# Shaping a minibinder for a GAF domain

A binder for this GAF domain-containing protein from Myxococcales faced a problem of mixed chemistry. The site set nonpolar helix surfaces beside strands bearing both acidic and basic side chains, with loops rich in proline and arginine nearby. A partner had to cover the greasy parts without leaving the polar groups stranded, cut off from water with nothing to bond to.

The target sequence: MPVDPAPTPEDPAPAETHVAEQRQPPTGRGPRRGRAYTPWNPPLAGFGSDPIPLSPEAFAQVLPQLEATTDRDEVTTLLLDFLGAGFSRVILFVHSHNELRGLDARGQDLLVEAVRQVRIPSTGQSMFSAVLERGAPSFGPAQSTNTIDQAFSQALGGIKGNVLLLPITLGSKIPLLLWAHGTNHPVDPGSINELSAAVSTAILRIIAASRRQS

The starting minibinder, 68 residues long: MPRHEFMFIRLVRANGELLSYAYYAEFDEDGRLLREGIARLTREEFERLIEAHERGEPIEALFERIVR

The predicted pose of the binder on its target:
């Protein structure tokens, strides 16, 4: 509730002026000169519409699908696809060694290969460290009172409205954290808690099955 | 003995441009913030920093040379 935005220091760092001698003339002639990437696929058409409401019934319908999964990638894909229908941006992080590392994503302006290079400290003061310390999901306005959250928001072009933070707990550890943003619809807290528990249960089942194969 | 925190961010803009940023913060022994900032990095700068970070190397001095 206390919004403590740093007073905008506003100022634009002055655009760096020309470096006189480093004339790196643009040798590209036309707009066809490529960027550093080959052109990426346009955003998937399945994510081009407004986010749909994720009703408690929709949550309940995804739970049996999670129970039927046979490997971890299937669990995370199902989670990302489900939440990606209801949020315009979803990022899944792996949590280890006091750091969140991007693993996968769905939505606007998110290229998975770039997301895999995101690193966020899991300690300190941020929305990420707070939810990891709490150990339970949260869904609410993105009110940033610290600089990490402000930097993350600014890098994404601004974050308005509600943010979902969904930790996936396995025993005493939280190896996965999902961040999602960009829904215009309410999300039922009980459904979020059930989803989190179902994901944890599926991963534990898969781990146990893997160990039986020795 | 200042303590440092870093965050690495990469995004792709709608025009396909890959953007790379590093955020940093430096704190004193009492936990008070001394300075902080976010810097937009070239691809090479980002890759040098993140590779050093992934190896567990302290990156404060490398970051300082890159941003100034």

All the complexes described here were modeled, so every binding outcome is a prediction and not a measurement.

At the start, the binder's first strand ran along the target, with M7 nestled among the target's I120, P121, I148, A151 and F152. Its second and third strands reached the target's T147, and its first helix faced the target's E99, Q117 and R119. Each new design was made from the best design so far and compared with it.

## The second and third strands

The first design changed Y to G at position 23, and predicted affinity stayed about the same. From the binder's second strand, the tyrosine had rested against the target's T147, I148 and A151. Glycine kept no steady contact, the pose shifted, and the binder's I50 drew away from the target's R119. The ring therefore seemed dispensable despite lying in the interface. The substitution was not kept.

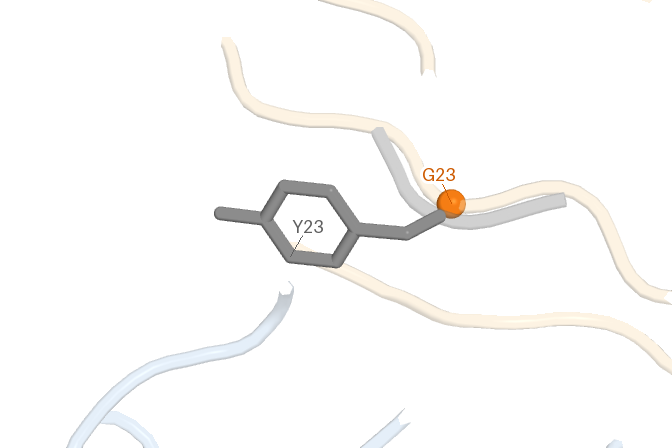
Y to G at position 23, with the old side chain in gray and the new residue in orange; target residues, blue in close-ups, are too distant to be drawn here. Dashes in these pictures mark polar contacts in a single prediction; some don't hold up in repeat predictions, and the text doesn't count them.

Combining E to P at position 5, E to S at position 36 and V to A at position 67 made predicted affinity fall sharply. The binder's E36 had hydrogen-bonded to the target's T147, its E5 had only grazed the target, and its V67 had no steady contact. The variant could not be placed on the target with confidence. Proline lacks a backbone NH and may have disrupted the first strand, though shortening the side chain at position 36 could also have mattered.

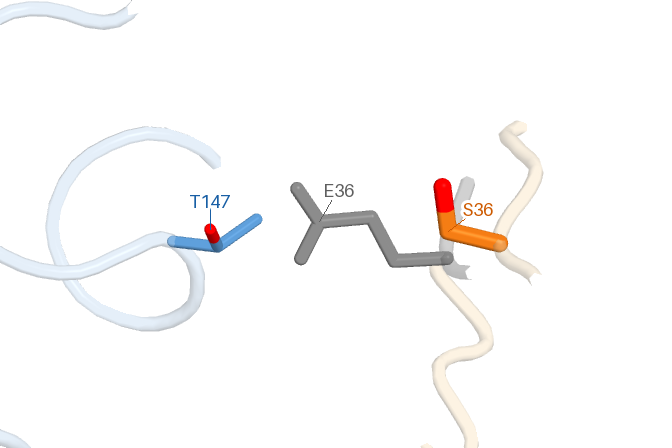
E to S at position 36, laid onto the earlier pose beside the target's T147.

## The first helix and its neighbors

A design with N to F at position 15, F to I at position 46 and H to S at position 53 was expected to be a much weaker binder. In the binder's first helix, F46 had leaned on the target's Q117 and H53 had hydrogen-bonded to the target's E99, while the binder's N15 sat in a loop without a steady partner. No reliable pose emerged. Replacing both helix rings with smaller groups plausibly removed support, but the three effects could not be separated.

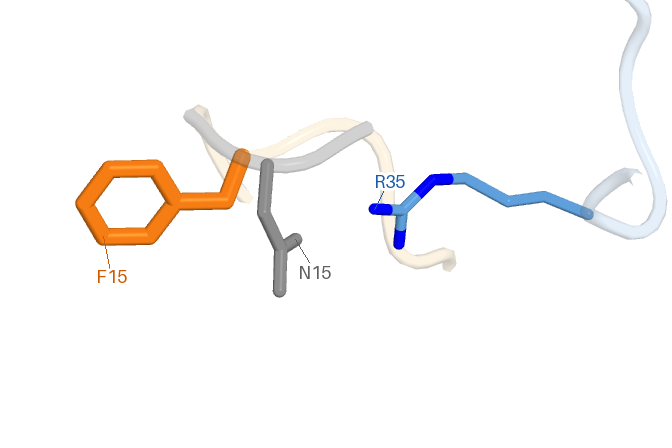
N to F at position 15, laid onto the earlier pose with the target's R35.

With E to D at position 54 alone, predicted affinity rose. The binder's glutamate had formed salt bridges with the target's R101 and R119 while lying close to the like-charged E99. Aspartate kept the same relationships in a shifted pose, so the contacts did not explain the gain. Perhaps an acid shorter by one methylene fitted this cluster of charges more comfortably. This became the best design so far, and D54 was carried forward.

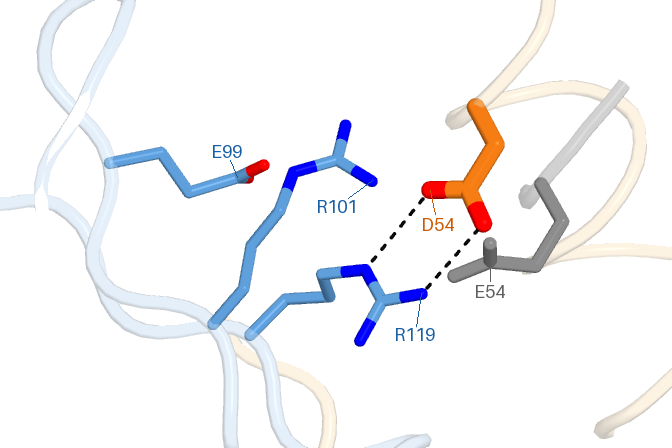
E to D at position 54, with the target's E99, R101 and R119.

Changing E to R at position 5, F to H at position 6 and I to D at position 50 was computed to be strongly unfavorable. The binder's E5 and F6 had only brushed the target, whereas its I50 had lain against the target's Q117 and R119. The new complex was too uncertain to read. One suspect was the aspartate, since it put a charge where a nonpolar side chain had packed and is also a poor helix former.

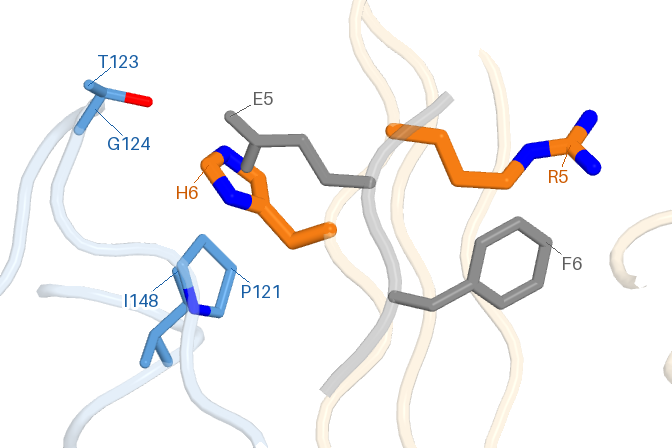
E to R at position 5 and F to H at position 6, laid onto the earlier pose near the target's P121, T123, G124 and I148.

The next design carried V to L at position 12, F to Y at position 46 and D to E at position 54, and predicted affinity decreased greatly. The binder's L12 still touched the target's L111, and its E54 kept the salt bridges. Its Y46 even added a hydrogen bond to the backbone of the target's Q117, but the pose shifted and the binder's I50 lost contact with that glutamine. Undoing the earlier gain at position 54 probably contributed, and the added hydrogen bond did not rescue the combination.

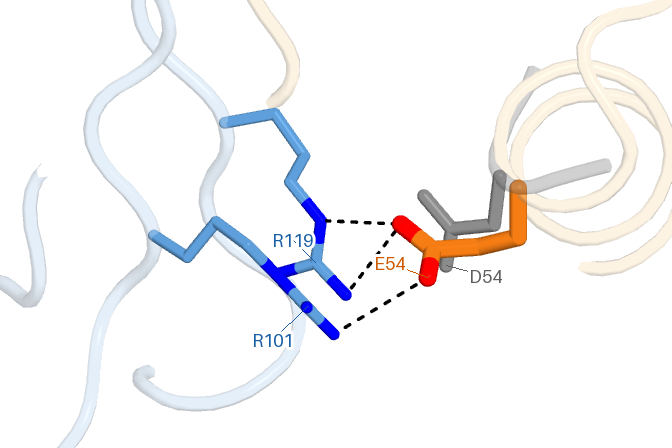
D to E at position 54, with the old binder laid onto the new pose by the target's R101 and R119.

Pairing F to Y at position 8 with F to E at position 46 made predicted affinity fall steeply. The binder's F8 had held the target's R119 through both packing and a backbone-to-backbone hydrogen bond, and its F46 had covered the target's Q117. The variant had no dependable binding arrangement. Tyrosine preserved the ring at position 8, so trading a ring for a charge at position 46 seemed the likelier cause.

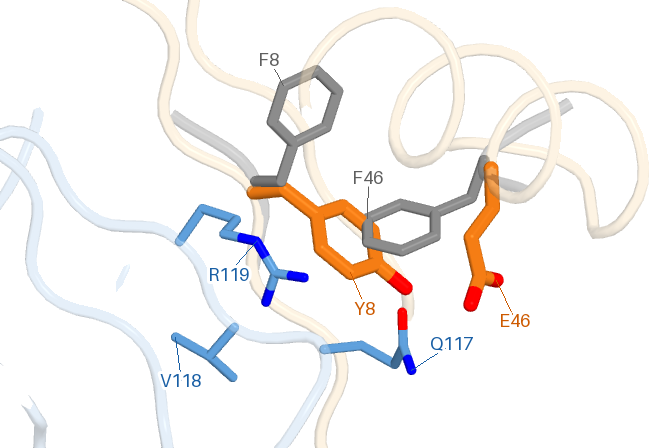
F to Y at position 8 and F to E at position 46, with the target's Q117, V118 and R119.

On its own, F to G at position 46 was computed to be highly unfavorable. The ring that had met the target's Q117 was gone, and the binder could no longer be positioned with confidence. This single substitution showed that the prediction depended on position 46. Phenylalanine may have both covered the glutamine and braced the binder's helix, which flexible glycine would tend to loosen. Isoleucine, tyrosine and glutamate here had also appeared in designs that fared badly, though always with other changes.

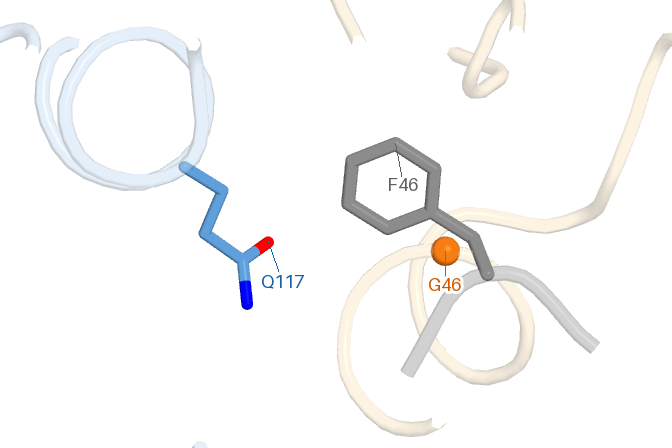
F to G at position 46, laid onto the earlier pose next to the target's Q117.

## The sheet and the target's loops

When A to G at position 14 was combined with R to E at position 40, predicted affinity increased. Neither binder residue had a steady contact before. In the shifted pose, G14 lightly touched the target's D109 and E40 grazed the target's R35. Swapping a positive charge for a negative one may have suited that arginine-rich stretch, but such faint contacts could not settle which substitution helped. Both joined D54 in the best design so far.

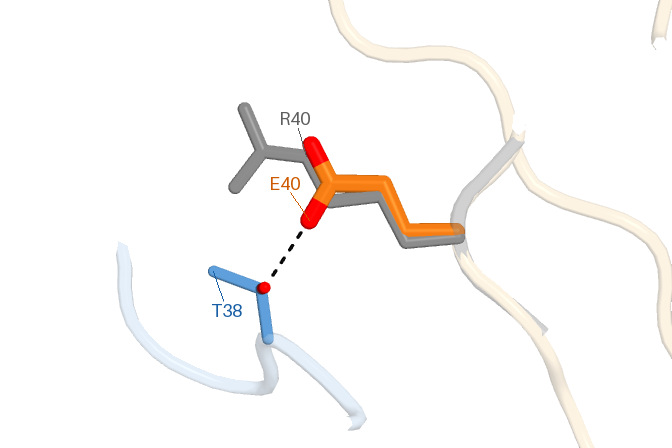
R to E at position 40, with the old binder laid onto the new pose near the target's T38.

Substituting F to L at position 8 and I to Q at position 38 left predicted affinity essentially unchanged. The binder's L8 retained the packing and backbone hydrogen bond with the target's R119, suggesting that an aromatic ring was not required there. Its Q38 gave up isoleucine's hold on the target's Y37 and A151 for glancing contacts. Possibly in compensation, the binder's L19 settled against the target's A155 and its H53 against the target's R119. Neither substitution was retained.

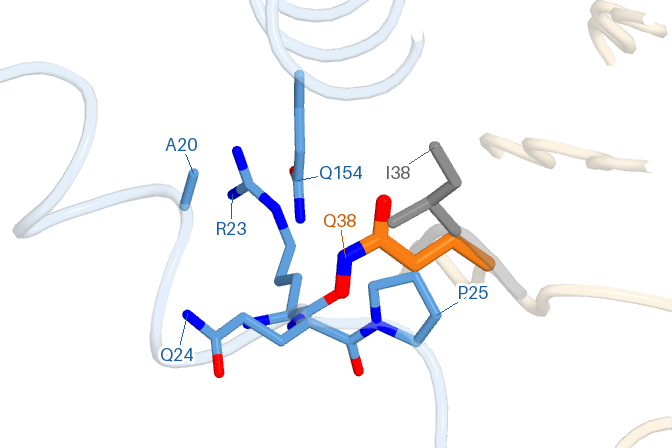
I to Q at position 38, with the old binder laid onto the new pose among the target's A20, R23, Q24, P25 and Q154.

A design bearing L to E at position 11, Y to W at position 23 and R to E at position 35 was expected to be a weaker binder. The binder's L11 had touched the target's A155 and L156, whereas glutamate met W40 and A155. The binder's I9 also lost the target's F152. There were gains too: the binder's W23 added the target's A151, and its E35 formed salt bridges with the target's R32 and R33. The lost nonpolar contacts along the first strand may have outweighed these.

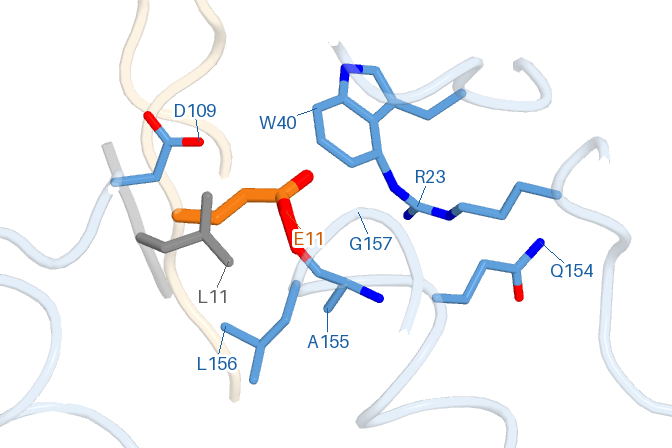
L to E at position 11, with target residues including W40, D109, A155 and L156.

With R to K at position 10, L to Q at position 11 and R to E at position 32, predicted affinity fell. The binder's K10 preserved arginine's contacts with the target's A114 and Q117, and its position 32 still had no steady partner. Its Q11 hydrogen-bonded to the backbone of the target's T38 but, like glutamate, met W40 in place of L156. The binder's Y21 also left the target's A155. Losing the target's L156 again hinted that this contact mattered, although neither design isolated it.

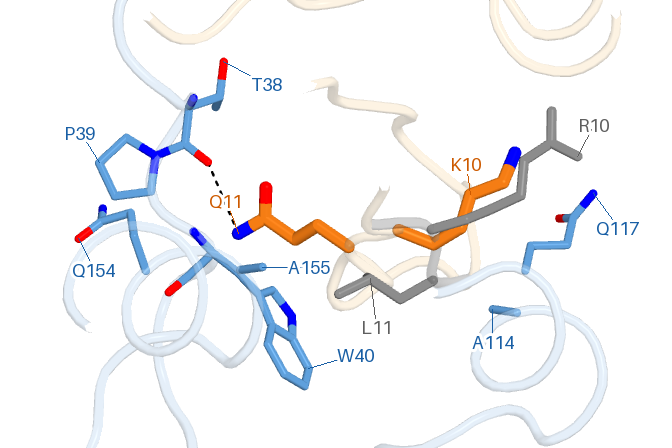
L to Q at position 11 and R to K at position 10, with the old binder laid onto the new pose near the target's T38, W40, A114, Q117 and A155.

The single substitution R to K at position 13 was computed to be roughly neutral. The binder's arginine had hydrogen-bonded to the backbone of the target's A155 while sitting near the target's positively charged R89. Lysine did neither and just reached the target's D109. Losing an attraction and a repulsion together may have evened out, and the binder kept R13.

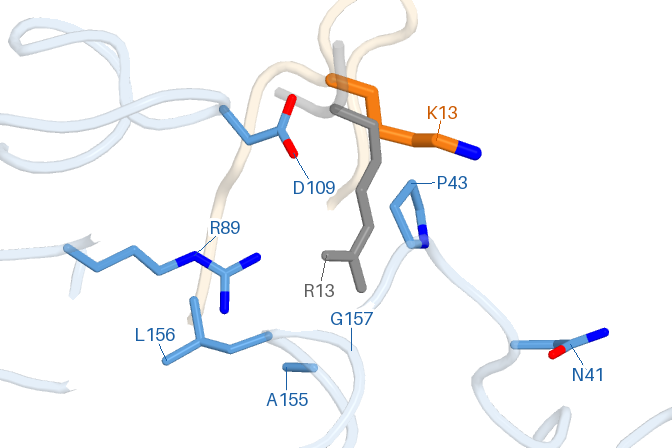
R to K at position 13, with target residues including R89, D109 and A155.

## Along the first strand

Together, E to I at position 5, R to A at position 10 and D to A at position 54 brought a large decrease in predicted affinity. The binder's R10 had lain against the target's A114 and hydrogen-bonded to Q117, while its D54 had paired with the target's R101 and R119. Alanine side chains could supply neither hydrogen bonds nor charge. The binder adopted a different pose in which all three new residues merely skimmed the target, suggesting that those polar interactions had helped orient it.

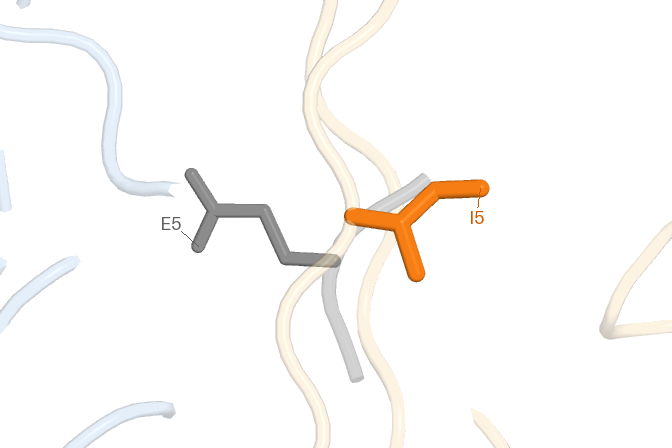
E to I at position 5, with the old binder laid onto the new pose and no target residue near enough to be drawn.

After L to R at position 11, N to R at position 15 and R to A at position 68, predicted affinity rose. The binder's R11 stayed against the target's L156 and hydrogen-bonded to the backbone of A155, and the binder's V12 gained a backbone hydrogen bond with the target's D109. The binder's R15 had no steady contact, and its A68 only brushed the target's P26.

Arginine's long stem may have stood in for leucine while its tip donated a hydrogen bond, which would fit the failure of the shorter glutamate and glutamine to keep the target's L156. Its effect was not isolated, however, and all three substitutions passed into the best design so far.

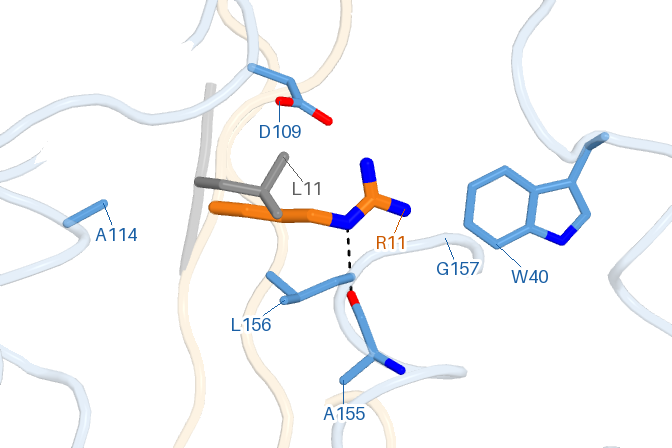
L to R at position 11, with target residues including W40, D109, A155 and L156.

The combination of M to F at position 7, R to L at position 11 and V to F at position 67 was expected to give a far weaker binder. The binder's F7 kept most of methionine's neighbors but lost the target's F152, perhaps because a rigid ring could not follow the path of a flexible chain. Its L11 gave up the hydrogen bond to the target's A155, and its F67 found no steady partner. Hydrogen bonds from the binder's V12 and Y23 to the target's D109 and T147, respectively, also disappeared. Either first-strand change could have contributed.

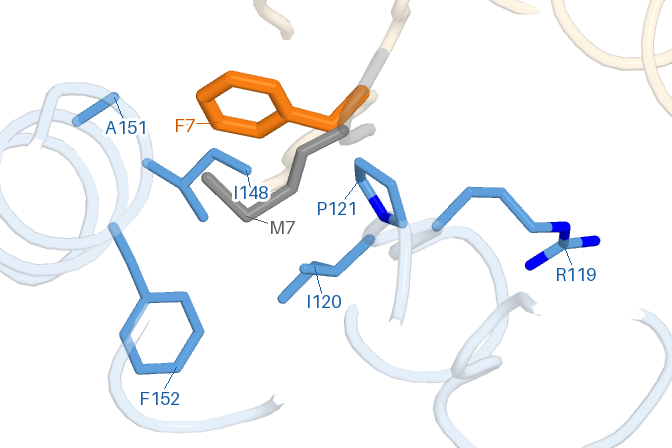
M to F at position 7, among the target's R119, I120, P121, I148, A151 and F152.

## The face and edge of the sheet

Introducing Y to L at position 21, I to L at position 38 and I to L at position 50 was computed to be favorable. The binder's L21 kept the target's A155 and added Y37, while its L50 met the target's Q117 and R119 as isoleucine had. Where the binder's I38 had touched the target's A151, L38 lay against Y37, Q154 and A155 and made a backbone-to-backbone hydrogen bond with Y37.

Nearby, the binder's L19 also reached the target's Y37, and the target's R35 gained a backbone hydrogen bond with the binder's E40 and a salt bridge with its E45. The leucines on the sheet may have offered the tyrosine a nonpolar bed, letting that stretch of target line up along the third strand. No one substitution could be credited, and all three were kept.

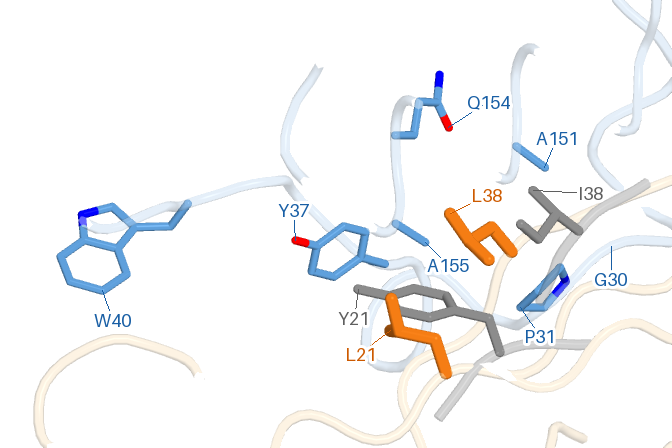
I to L at position 38 and Y to L at position 21, with target residues including Y37, A151, Q154 and A155.

## The whole interface

That design was the best overall, with a confidently modeled interface and a predicted affinity far above that of the start. It carried R11, G14, R15, L21, L38, E40, L50, D54 and A68 as its new residues.

Its sequence: MPRHEFMFIRRVRGRGELLSLAYYAEFDEDGRLLREGLAELTREEFERLLEAHDRGEPIEALFERIVA

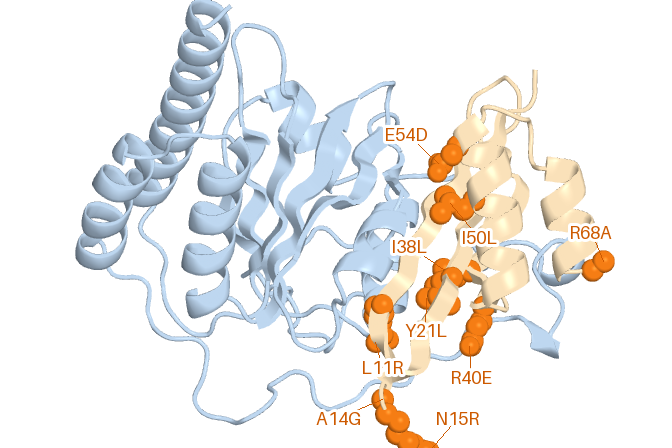
The final complex, with the target in pale blue, the binder in pale orange and the side chains that differ from the start as orange spheres.

The predictions favored a binder anchored by its first strand. That meant a flexible nonpolar M7 reaching the target's F152, a hydrophobic residue at position 8 pairing its backbone with the target's R119, and a long hydrogen-bond donor at position 10 for the target's Q117. At position 11 the best design had arginine, which covered the target's L156 and, in the final complex, formed a salt bridge with D109.

On the binder's helix, the predictions favored phenylalanine at position 46, an aliphatic side chain at 50 and the shorter acid at 54, facing the target's Q117 and R119. Across the sheet they favored leucines around the target's Y37 and acidic residues near its R35, though these preferences came from combined changes.

The clearest thing to avoid was stripping the ring from the binder's position 46. With less certainty, the predictions also argued against proline in its first strand, a ring at position 7, glutamate or glutamine at 11, an acid at 50, and alanines in place of the charged side chains at 10 and 54.